# A helical minibinder against holo-[acyl-carrier-protein] synthase

The target was holo-[acyl-carrier-protein] synthase from a Clostridiales bacterium: MIANGVDIVSIRRVEEACARSGEAFWRRVLSEEERAIIPRNDKRKTEFLAGRFAAKEAVSKALGTGIGGEGVAMTDMKILAKENGAPYVLLSGRAKEVYERYQGRSISISISHDEGMAVAFCCIEWEKAEGEA

The starting design was a minibinder of 93 residues: SEEERRYRRREIMFLGIFVDQIVDNAKEHYKDKELAKELIKEVLKLYRKKVAKLKKTPIEEIEKKVDEAFDEIDALAEKFIEKDKKEYGEDPQ

The predicted pose of the binder on its target:
Amino acid sequence: MIANGVDIVSIRRVEEACARSGEAFWRRVLSEEERAIIPRNDKRKTEFLAGRFAAKEAVSKALGTGIGGEGVAMTDMKILAKENGAPYVLLSGRAKEVYERYQGRSISISISHDEGMAVAFCCIEWEKAEGEA
Amino acid sequence: SEEERRYRRREIMFLGIFVDQIVDNAKEHYKDKELAKELIKEVLKLYRKKVAKLKKTPIEEIEKKVDEAFDEIDALAEKFIEKDKKEYGEDPQ
Repeated sequence: MIANGVDIVSIRRVEEACARSGEAFWRRVLSEEERAIIPRNDKRKTEFLAGRFAAKEAVSKALGTGIGGEGVAMTDMKILAKENGAPYVLLSGRAKEVYERYQGRSISISISHDEGMAVAFCCIEWEKAEGEA
Repeated sequence: SEEERRYRRREIMFLGIFVDQIVDNAKEHYKDKELAKELIKEVLKLYRKKVAKLKKTPIEEIEKKVDEAFDEIDALAEKFIEKDKKEYGEDPQ
């Protein structure tokens, strides 16, 4: 069984929200591990934030909870980078509990930016959907 | 639609992060702790009122109404910051 999630985020709206809330925005959206890899360049920084935000929304949709559903926090869905730059997901806390409850086998994501938008796609492979009871 | 609900929820979340920052700042930095408690109560009350309205706001108006909510909440917090400064002074000459 495969579940999907997709999200599209305005980079401008993320930038504006970040400008209003400052460091609190970073801490609410990004785990400590994710904050360690934030680009230093301002333009890349806002693209990074928007991409990570879109990815976490996509992951939460693929999990079937949405952000906040079943206590799933944005920081529970860590979007990290491999050495080649490709993003991957590590789940913790409530997000991990949901993933394990439904017997997740794999989780993958893709992130793109174009025309002032960030888009993310998440695919979760579930071991078995039938007979979940 | 699903996209409209997600967009609305995201804008409300941005507002919530702003409110959380105000609450945390009041707890950590206000000299007058009773004033801080009063600010926190009032900001959360205003936030809940704004969220309730935003859930019913037409999608094409969401950005405008969220920005207005940011401004109103910010103005409320600024009033309390000024009160705290006047009681304890800001000029440590």

The site on the target combined a short stretch of strand, Asp7 to Val9, with neighboring helices. Val9, Ala17, Ala24, Phe25, Phe53 and Met74 offered a nonpolar surface, while charge came from Asp7, Glu57, Lys61 and several arginines, including Arg13, Arg20, Arg27 and Arg28. The binder met this site with helices 1 and 3. All structures and binding effects described here were model predictions, and experiments might show something different.

## The binder's framework and its contacts with target Arg28 and Arg20

Round 1 tested L44K in binder helix 2, where Leu44 had no lasting contact with the target. The mutation was predicted to leave binding about the same and was not kept. The lysine also stayed clear of the target, and the loss of a salt bridge elsewhere, between binder Arg6 and target Asp7, carried no evident cost.

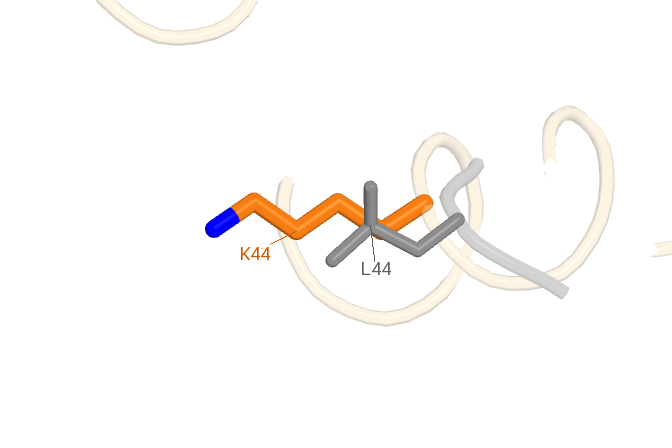
L44K, with the old side chain in gray and the new one in orange; target residues, blue in the close-ups, were too distant to draw here. Here and below, any dashes link polar atoms that lie close in one sampled model; the description keeps to bonds found in a majority of the models.

Round 2 combined G16S in helix 1, E42K in helix 2, and I73L and D84Y in helix 3. None of the original residues touched the target consistently. Together the mutations were predicted to strengthen binding, and this variant became the working design.

Of the new residues, only Ser16 reached the target, forming a hydrogen bond to Arg28. Binder Gln21 came to rest against target Ser21, binder Arg6 switched its salt bridge from Asp7 to Glu57, and binder Arg10 lost a hydrogen bond to the backbone of target Ile8. A serine hydroxyl can accept a hydrogen bond from arginine, which made G16S a plausible contributor, but its share could not be separated from that of the other mutations.

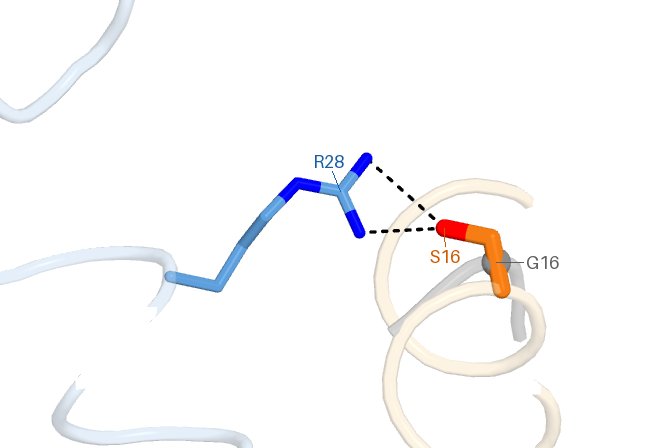
G16S on the binder, shown with target Arg28.

Round 3 introduced I81T in helix 3, at an isoleucine outside the interface. Predicted binding hardly moved, so Ile81 stayed. The smaller, more polar threonine likewise found no partner on the target.

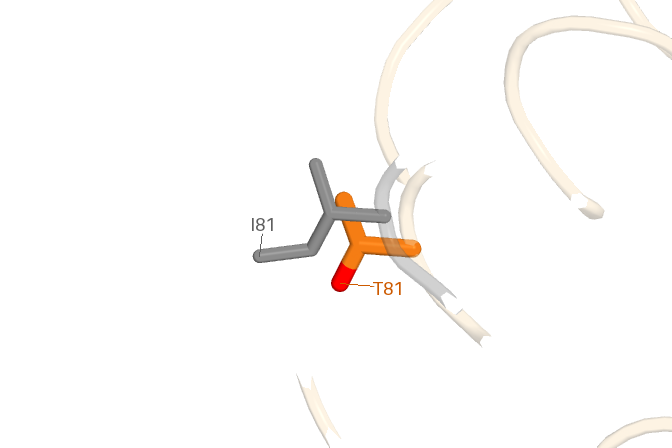
I81T, with no target residue near enough to draw.

In round 4, F70M replaced a helix 3 phenylalanine that lay against target Arg20. This mutation was predicted to strengthen binding and was carried forward. Met70 still rested on Arg20, while binder Asp74 gained a salt bridge to the same arginine and binder Gln21 gained a hydrogen bond to the backbone of target Ala24. A flexible methionine may have fitted along the arginine more easily than a rigid ring, leaving its charged tip better placed to meet nearby carboxylates.

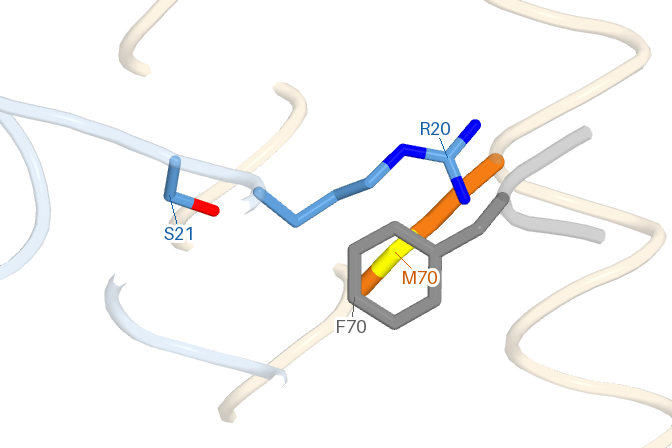
F70M, shown with target Arg20 and Ser21.

Round 5 tried E60S, removing a helix 3 glutamate that had no steady partner on the target. No appreciable change in binding was predicted, and the mutation was set aside. Serine made no contact either, suggesting that this charge mattered little to recognition.

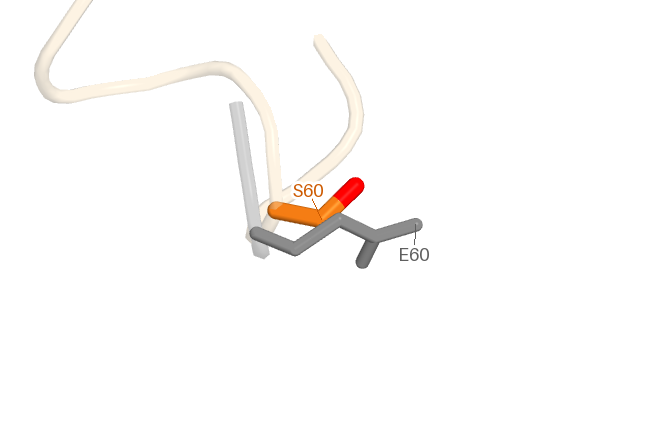
E60S, with no target residue close enough to show.

Round 6 returned to L44K, with Leu44 still away from the target. This time the mutation was predicted to strengthen binding, and it joined the working design. Lys44 made no lasting contact, so the interface offered no explanation for the gain. The difference from round 1 could have reflected the mutations acquired in between, or simply variation in the predictions.

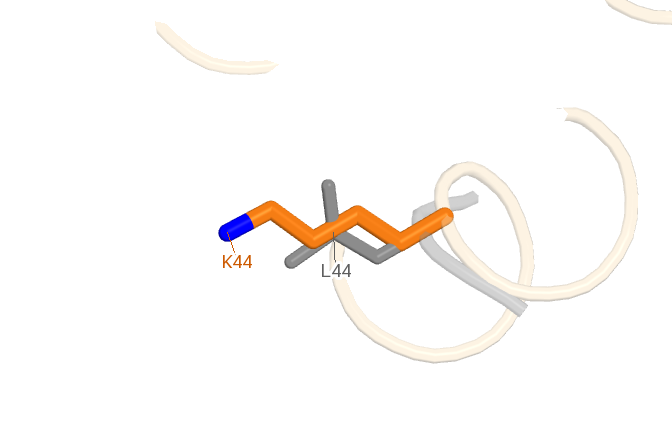
L44K in round 6, with no target residue within drawing range.

## The binding faces of helices 1 and 3

Round 7 brought together I17E, E63W, D67Y and M70W. Binder Ile17 had nestled against target Ala24, Phe25 and Arg28. On helix 3, Glu63 had leaned on target Arg13, Asp67 had formed a salt bridge with it while lying near target Glu16, and Met70 had covered Arg20. The set was predicted to weaken binding greatly and was discarded.

The variant could not be placed on the target with confidence, so its contacts were unknown. Putting a charge against nonpolar residues, removing acids near Arg13 and adding bulky rings were all plausible causes, though none was tested alone.

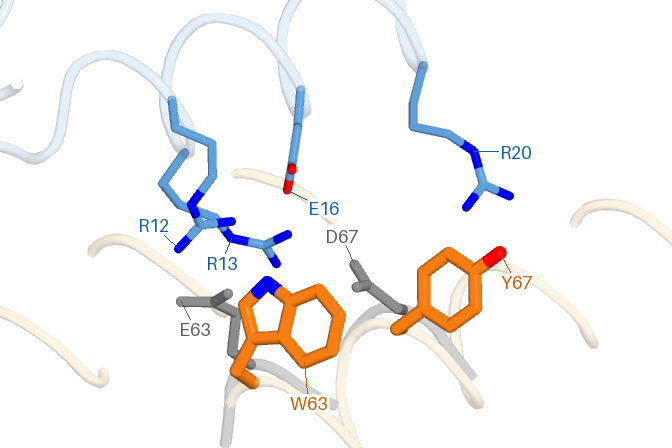
E63W and D67Y, laid onto the earlier design's pose, with target Arg12, Arg13, Glu16 and Arg20.

Round 8 combined R6H, S16E, V66I and M70I. Binder Arg6 had paired with target Asp7 while lying against the similarly charged Lys61. Ser16 had been hydrogen-bonded to target Arg28, Val66 had grazed Arg13, and Met70 had rested on Arg20. Binding was predicted to stay about level, and none of the mutations was retained.

His6 formed a hydrogen bond to Asp7 and lay against Glu57 and Lys61, the binder's new Glu16 made a salt bridge with Arg28, and the isoleucines preserved their predecessors' contacts. Elsewhere, binder Arg9 paired with target Glu57, and binder Asp67 left the vicinity of target Glu16 and replaced Asp71 as a partner of Arg20. Binder Met13 lost touch with Phe53. Gains and losses may have canceled, or each may have been small.

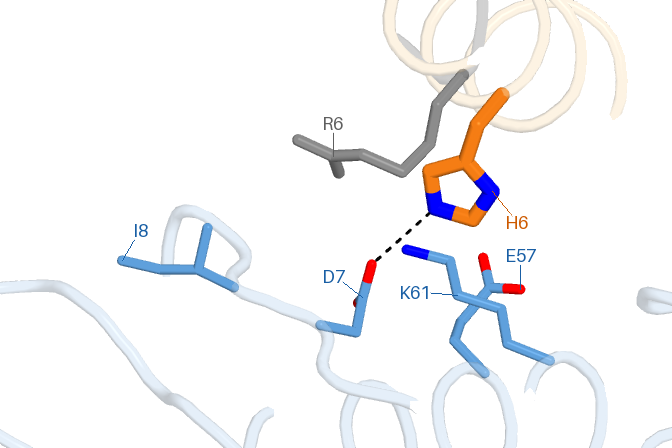
R6H, shown with target Asp7, Ile8, Glu57 and Lys61.

Round 9 altered helix 1 with R10S, F14E, D20P and D24Y. Binder Arg10 had bridged target Asp7 and Glu57 while lying across Val9 and Phe53, and Phe14 had sat against target Ala17, Phe25 and Phe53. Binder Asp20 and Asp24 had paired with Arg28 and Arg27, respectively. These mutations were predicted to weaken binding severely, and the working design stood.

No reliable bound arrangement emerged. The set removed charge pairs, directed a carboxylate toward an aromatic patch and placed proline, which lacks a backbone amide hydrogen, within a helix. Any of these could have contributed.

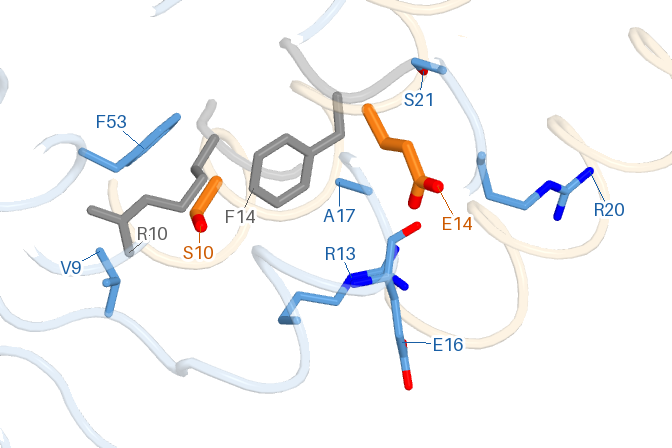
F14E and R10S, laid onto the earlier design's pose, with target Val9, Arg13, Glu16, Ala17, Arg20, Ser21 and Phe53.

Round 10 made the single mutation E11K, at a helix 1 glutamate that formed a salt bridge with target Arg13. It was predicted to weaken binding sharply and was rejected. Again the binder could not be positioned with confidence, but here the loss belonged to one mutation. Reversing the charge probably turned attraction to Arg13 into repulsion, although without a neutral replacement for comparison, the cost of losing the acid could not be separated from that of adding the base.

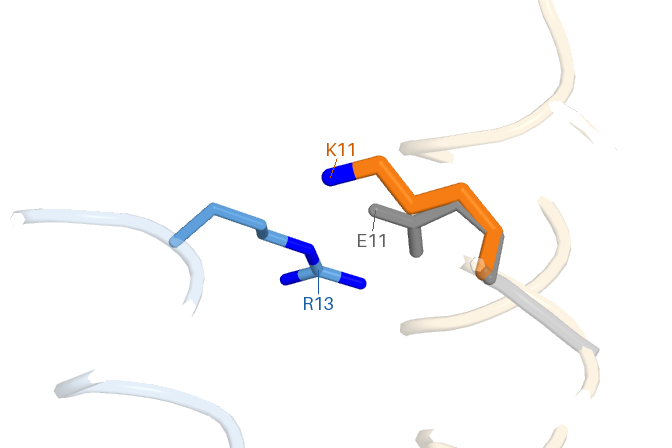
E11K, laid onto the earlier design's pose, with target Arg13.

Round 11 tested E63Q on helix 3, where Glu63 touched the same Arg13 without forming a salt bridge. The predicted effect on binding was negligible, and Glu63 remained. Glutamine lay against Arg13 as before, and binder Asp67 no longer sat close to the like charge of target Glu16. Position 63 apparently needed no negative charge, even beside an arginine.

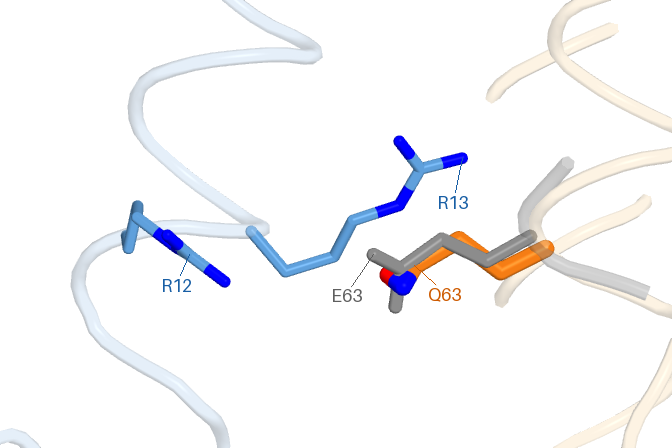
E63Q, shown with target Arg12 and Arg13.

## The nonpolar patch and its surroundings

In round 12, F18L changed a helix 1 residue that lay on target Arg20 and made a backbone hydrogen bond to Ser21. Binding was predicted to be essentially unchanged, so the mutation was not adopted. Leucine preserved both interactions, and binder Ile17 gained contact with Ser21. A fairly large aliphatic side chain seemed able to stand in for the ring here.

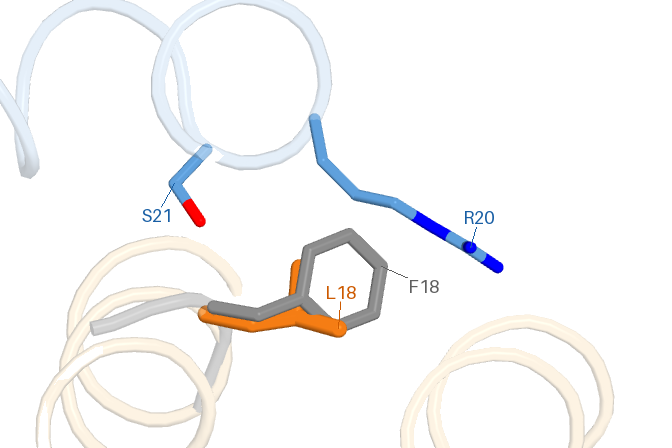
F18L, shown with target Arg20 and Ser21.

Round 13 applied F14M to the phenylalanine one helical turn away, which was seated against target Ala17, Phe25 and Phe53. The mutation was predicted to weaken binding, and Phe14 was retained. Methionine touched Arg13 and Ala17 but lost both target phenylalanines, and a new salt bridge from binder Arg9 to Glu57 did not make up the difference. Hydrophobic character alone was apparently insufficient: the broad ring probably fitted this aromatic surface in a way that a slender chain could not.

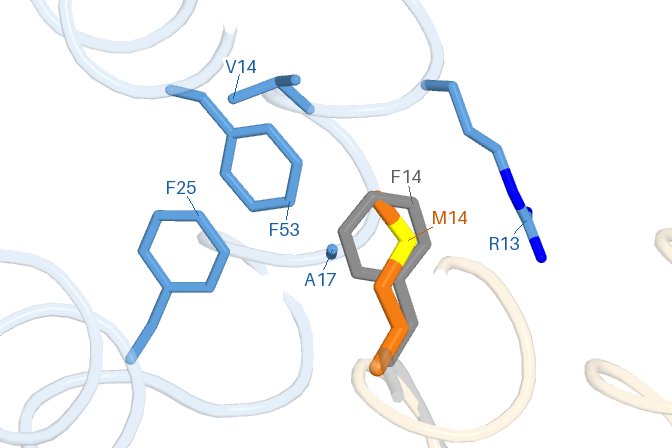
F14M, shown with target Arg13, Val14, Ala17, Phe25 and Phe53.

Round 14 tested S16Y at the binder serine that was hydrogen-bonded to target Arg28. Weaker binding was predicted, and the tyrosine was dropped. It rested against Arg28 without the hydrogen bond, while binder Gln21 lost its bond to the backbone of target Ala24. The large ring may have nudged this part of helix 1 out of its preferred position.

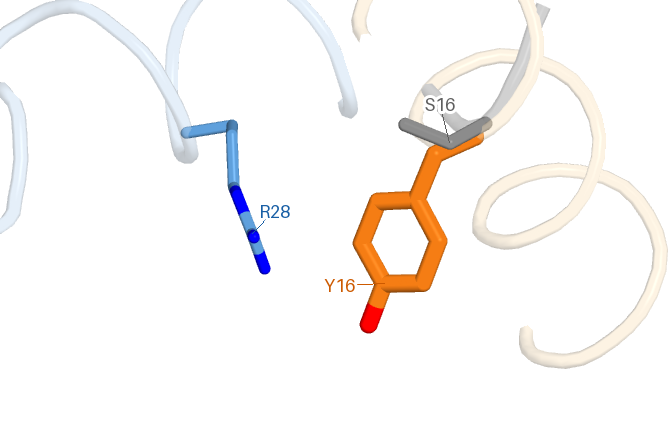
S16Y, shown with target Arg28.

Round 15 placed L54F in helix 2, where Leu54 made no sustained contact with the target. It was predicted neither to strengthen nor to weaken binding appreciably and was left out. The new phenylalanine also stayed off the interface, and an added contact between binder Phe18 and target Ser21 brought no clear benefit.

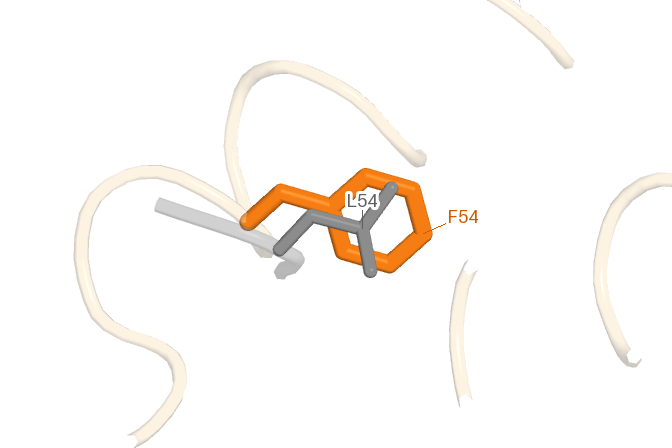
L54F, with no target residue near enough to appear.

Round 16 combined R10K, I17V, F18V and D71S. Binder Arg10 had paired with target Asp7 and Glu57 and covered Val9 and Phe53, while Ile17 had touched Ala24, Phe25 and Arg28. Phe18 had engaged target Arg20 and Ser21, and Asp71 had formed a salt bridge with Arg20. The combination was predicted to weaken binding by a wide margin and was not carried forward.

Lys10 kept the salt bridge to Asp7 and the contact with Phe53, and it added a hydrogen bond to the Ile8 backbone, but it left Val9 and merely rested against Glu57. Val17 kept the old contacts and added Ser21, whereas Val18 only brushed Ser21. Ser71 held Arg20 by a hydrogen bond in place of the charge pair. Elsewhere on the binder, Gln21 lost its hold on Ala24, although Arg9 paired with Glu57 and Met13 reached Arg28. Shortening several side chains at once probably loosened the fit, but no single mutation could be blamed.

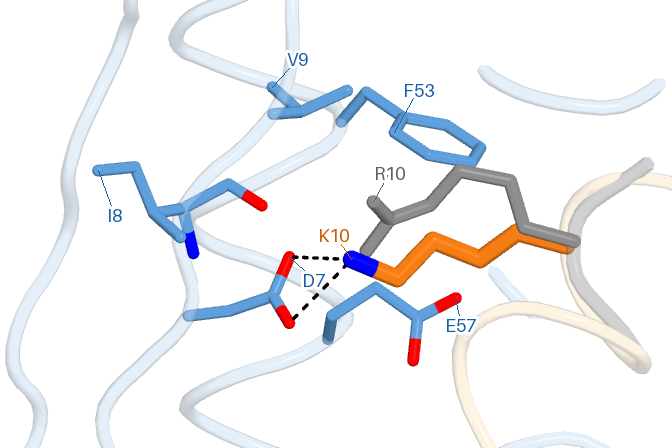
R10K, shown with target Asp7, Ile8, Val9, Phe53 and Glu57.

## The polar edge at target Arg27 and Arg28

Round 17 tried S16Q, again replacing the serine that accepted a hydrogen bond from target Arg28. Glutamine was predicted to weaken binding, so serine stayed. Gln16 also formed a hydrogen bond to Arg28, and the contacts alone did not account for the loss. A longer chain may have been more costly to accommodate and hold in place. The similarly sized glutamate had been tolerated in round 8, perhaps because its salt bridge or the accompanying mutations offset that cost.

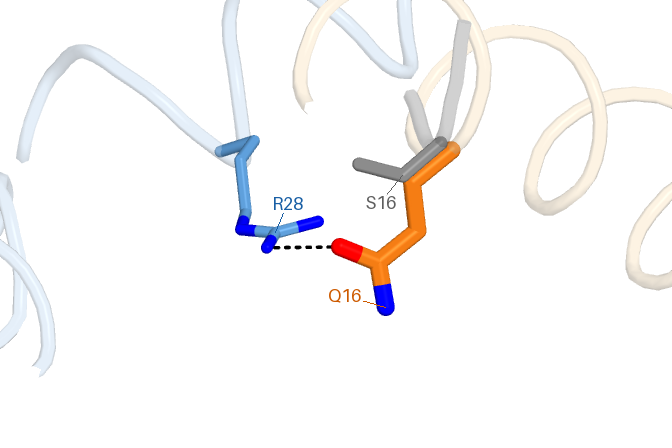
S16Q, shown with target Arg28.

In round 18, D24A removed the helix 1 aspartate that paired with target Arg27. Predicted binding remained much the same, and the working design was left as it was. The alanine had no steady contact with the target. The lost salt bridge seemed to have contributed little, as is common where water competes for charges at the edge of an interface.

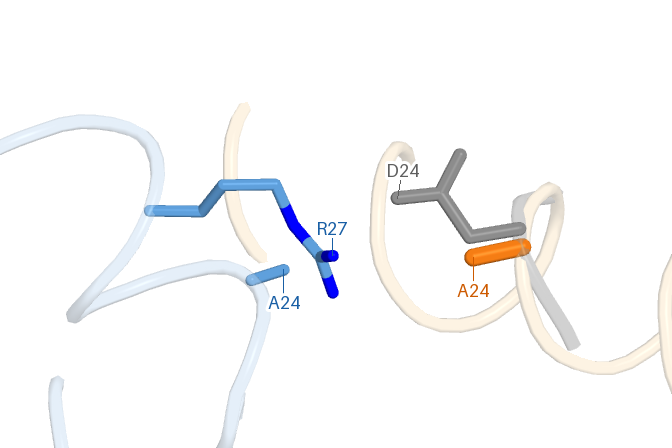
D24A on the binder, shown with the target's Ala24 and Arg27.

## The interface as a whole

The best design overall was the one reached in round 6: SEEERRYRRREIMFLSIFVDQIVDNAKEHYKDKELAKELIKKVKKLYRKKVAKLKKTPIEEIEKKVDEAMDELDALAEKFIEKYKKEYGEDPQ

It carried G16S, E42K, L44K, F70M, I73L and D84Y, which together were predicted to strengthen binding greatly over the starting design. Its interface was modelled with confidence. Among the changed residues, only Ser16 and Met70 made steady contact with the target.

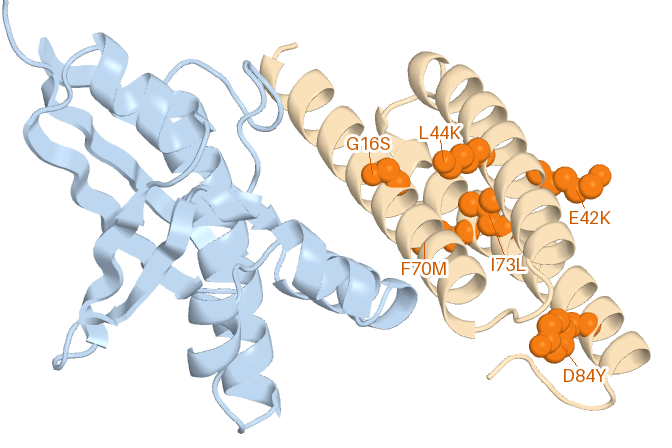
The whole final complex, with the target in pale blue, the binder in pale orange and the side chains that differ from the start as orange spheres.

The predictions favored a binder whose helix 1 laid nonpolar side chains over target Phe25 and Phe53, with complementary charges around them. Single mutations gave the clearest support for an aromatic ring at binder position 14, an acid facing target Arg13 at position 11, a small hydrogen-bonding residue facing Arg28 at position 16, and methionine over phenylalanine against Arg20 at position 70.

Contacts and grouped mutations pointed less directly to arginine at position 10, spanning target Asp7 and Glu57, and to nonpolar residues at 13 and 17. They also suggested glutamine at 21, against target Ala24, and acids at 20, 67, 71 and 74 to meet the target's arginines. There was more latitude at position 18, which accepted leucine, at 63, which accepted glutamine, and at 24, which accepted alanine.

The predictions disfavored a positive charge at position 11, methionine at 14, and tyrosine or glutamine at 16. They also weighed heavily against combinations that shortened several contact residues together, or that put an acid on the nonpolar patch while stripping charge pairs from around it.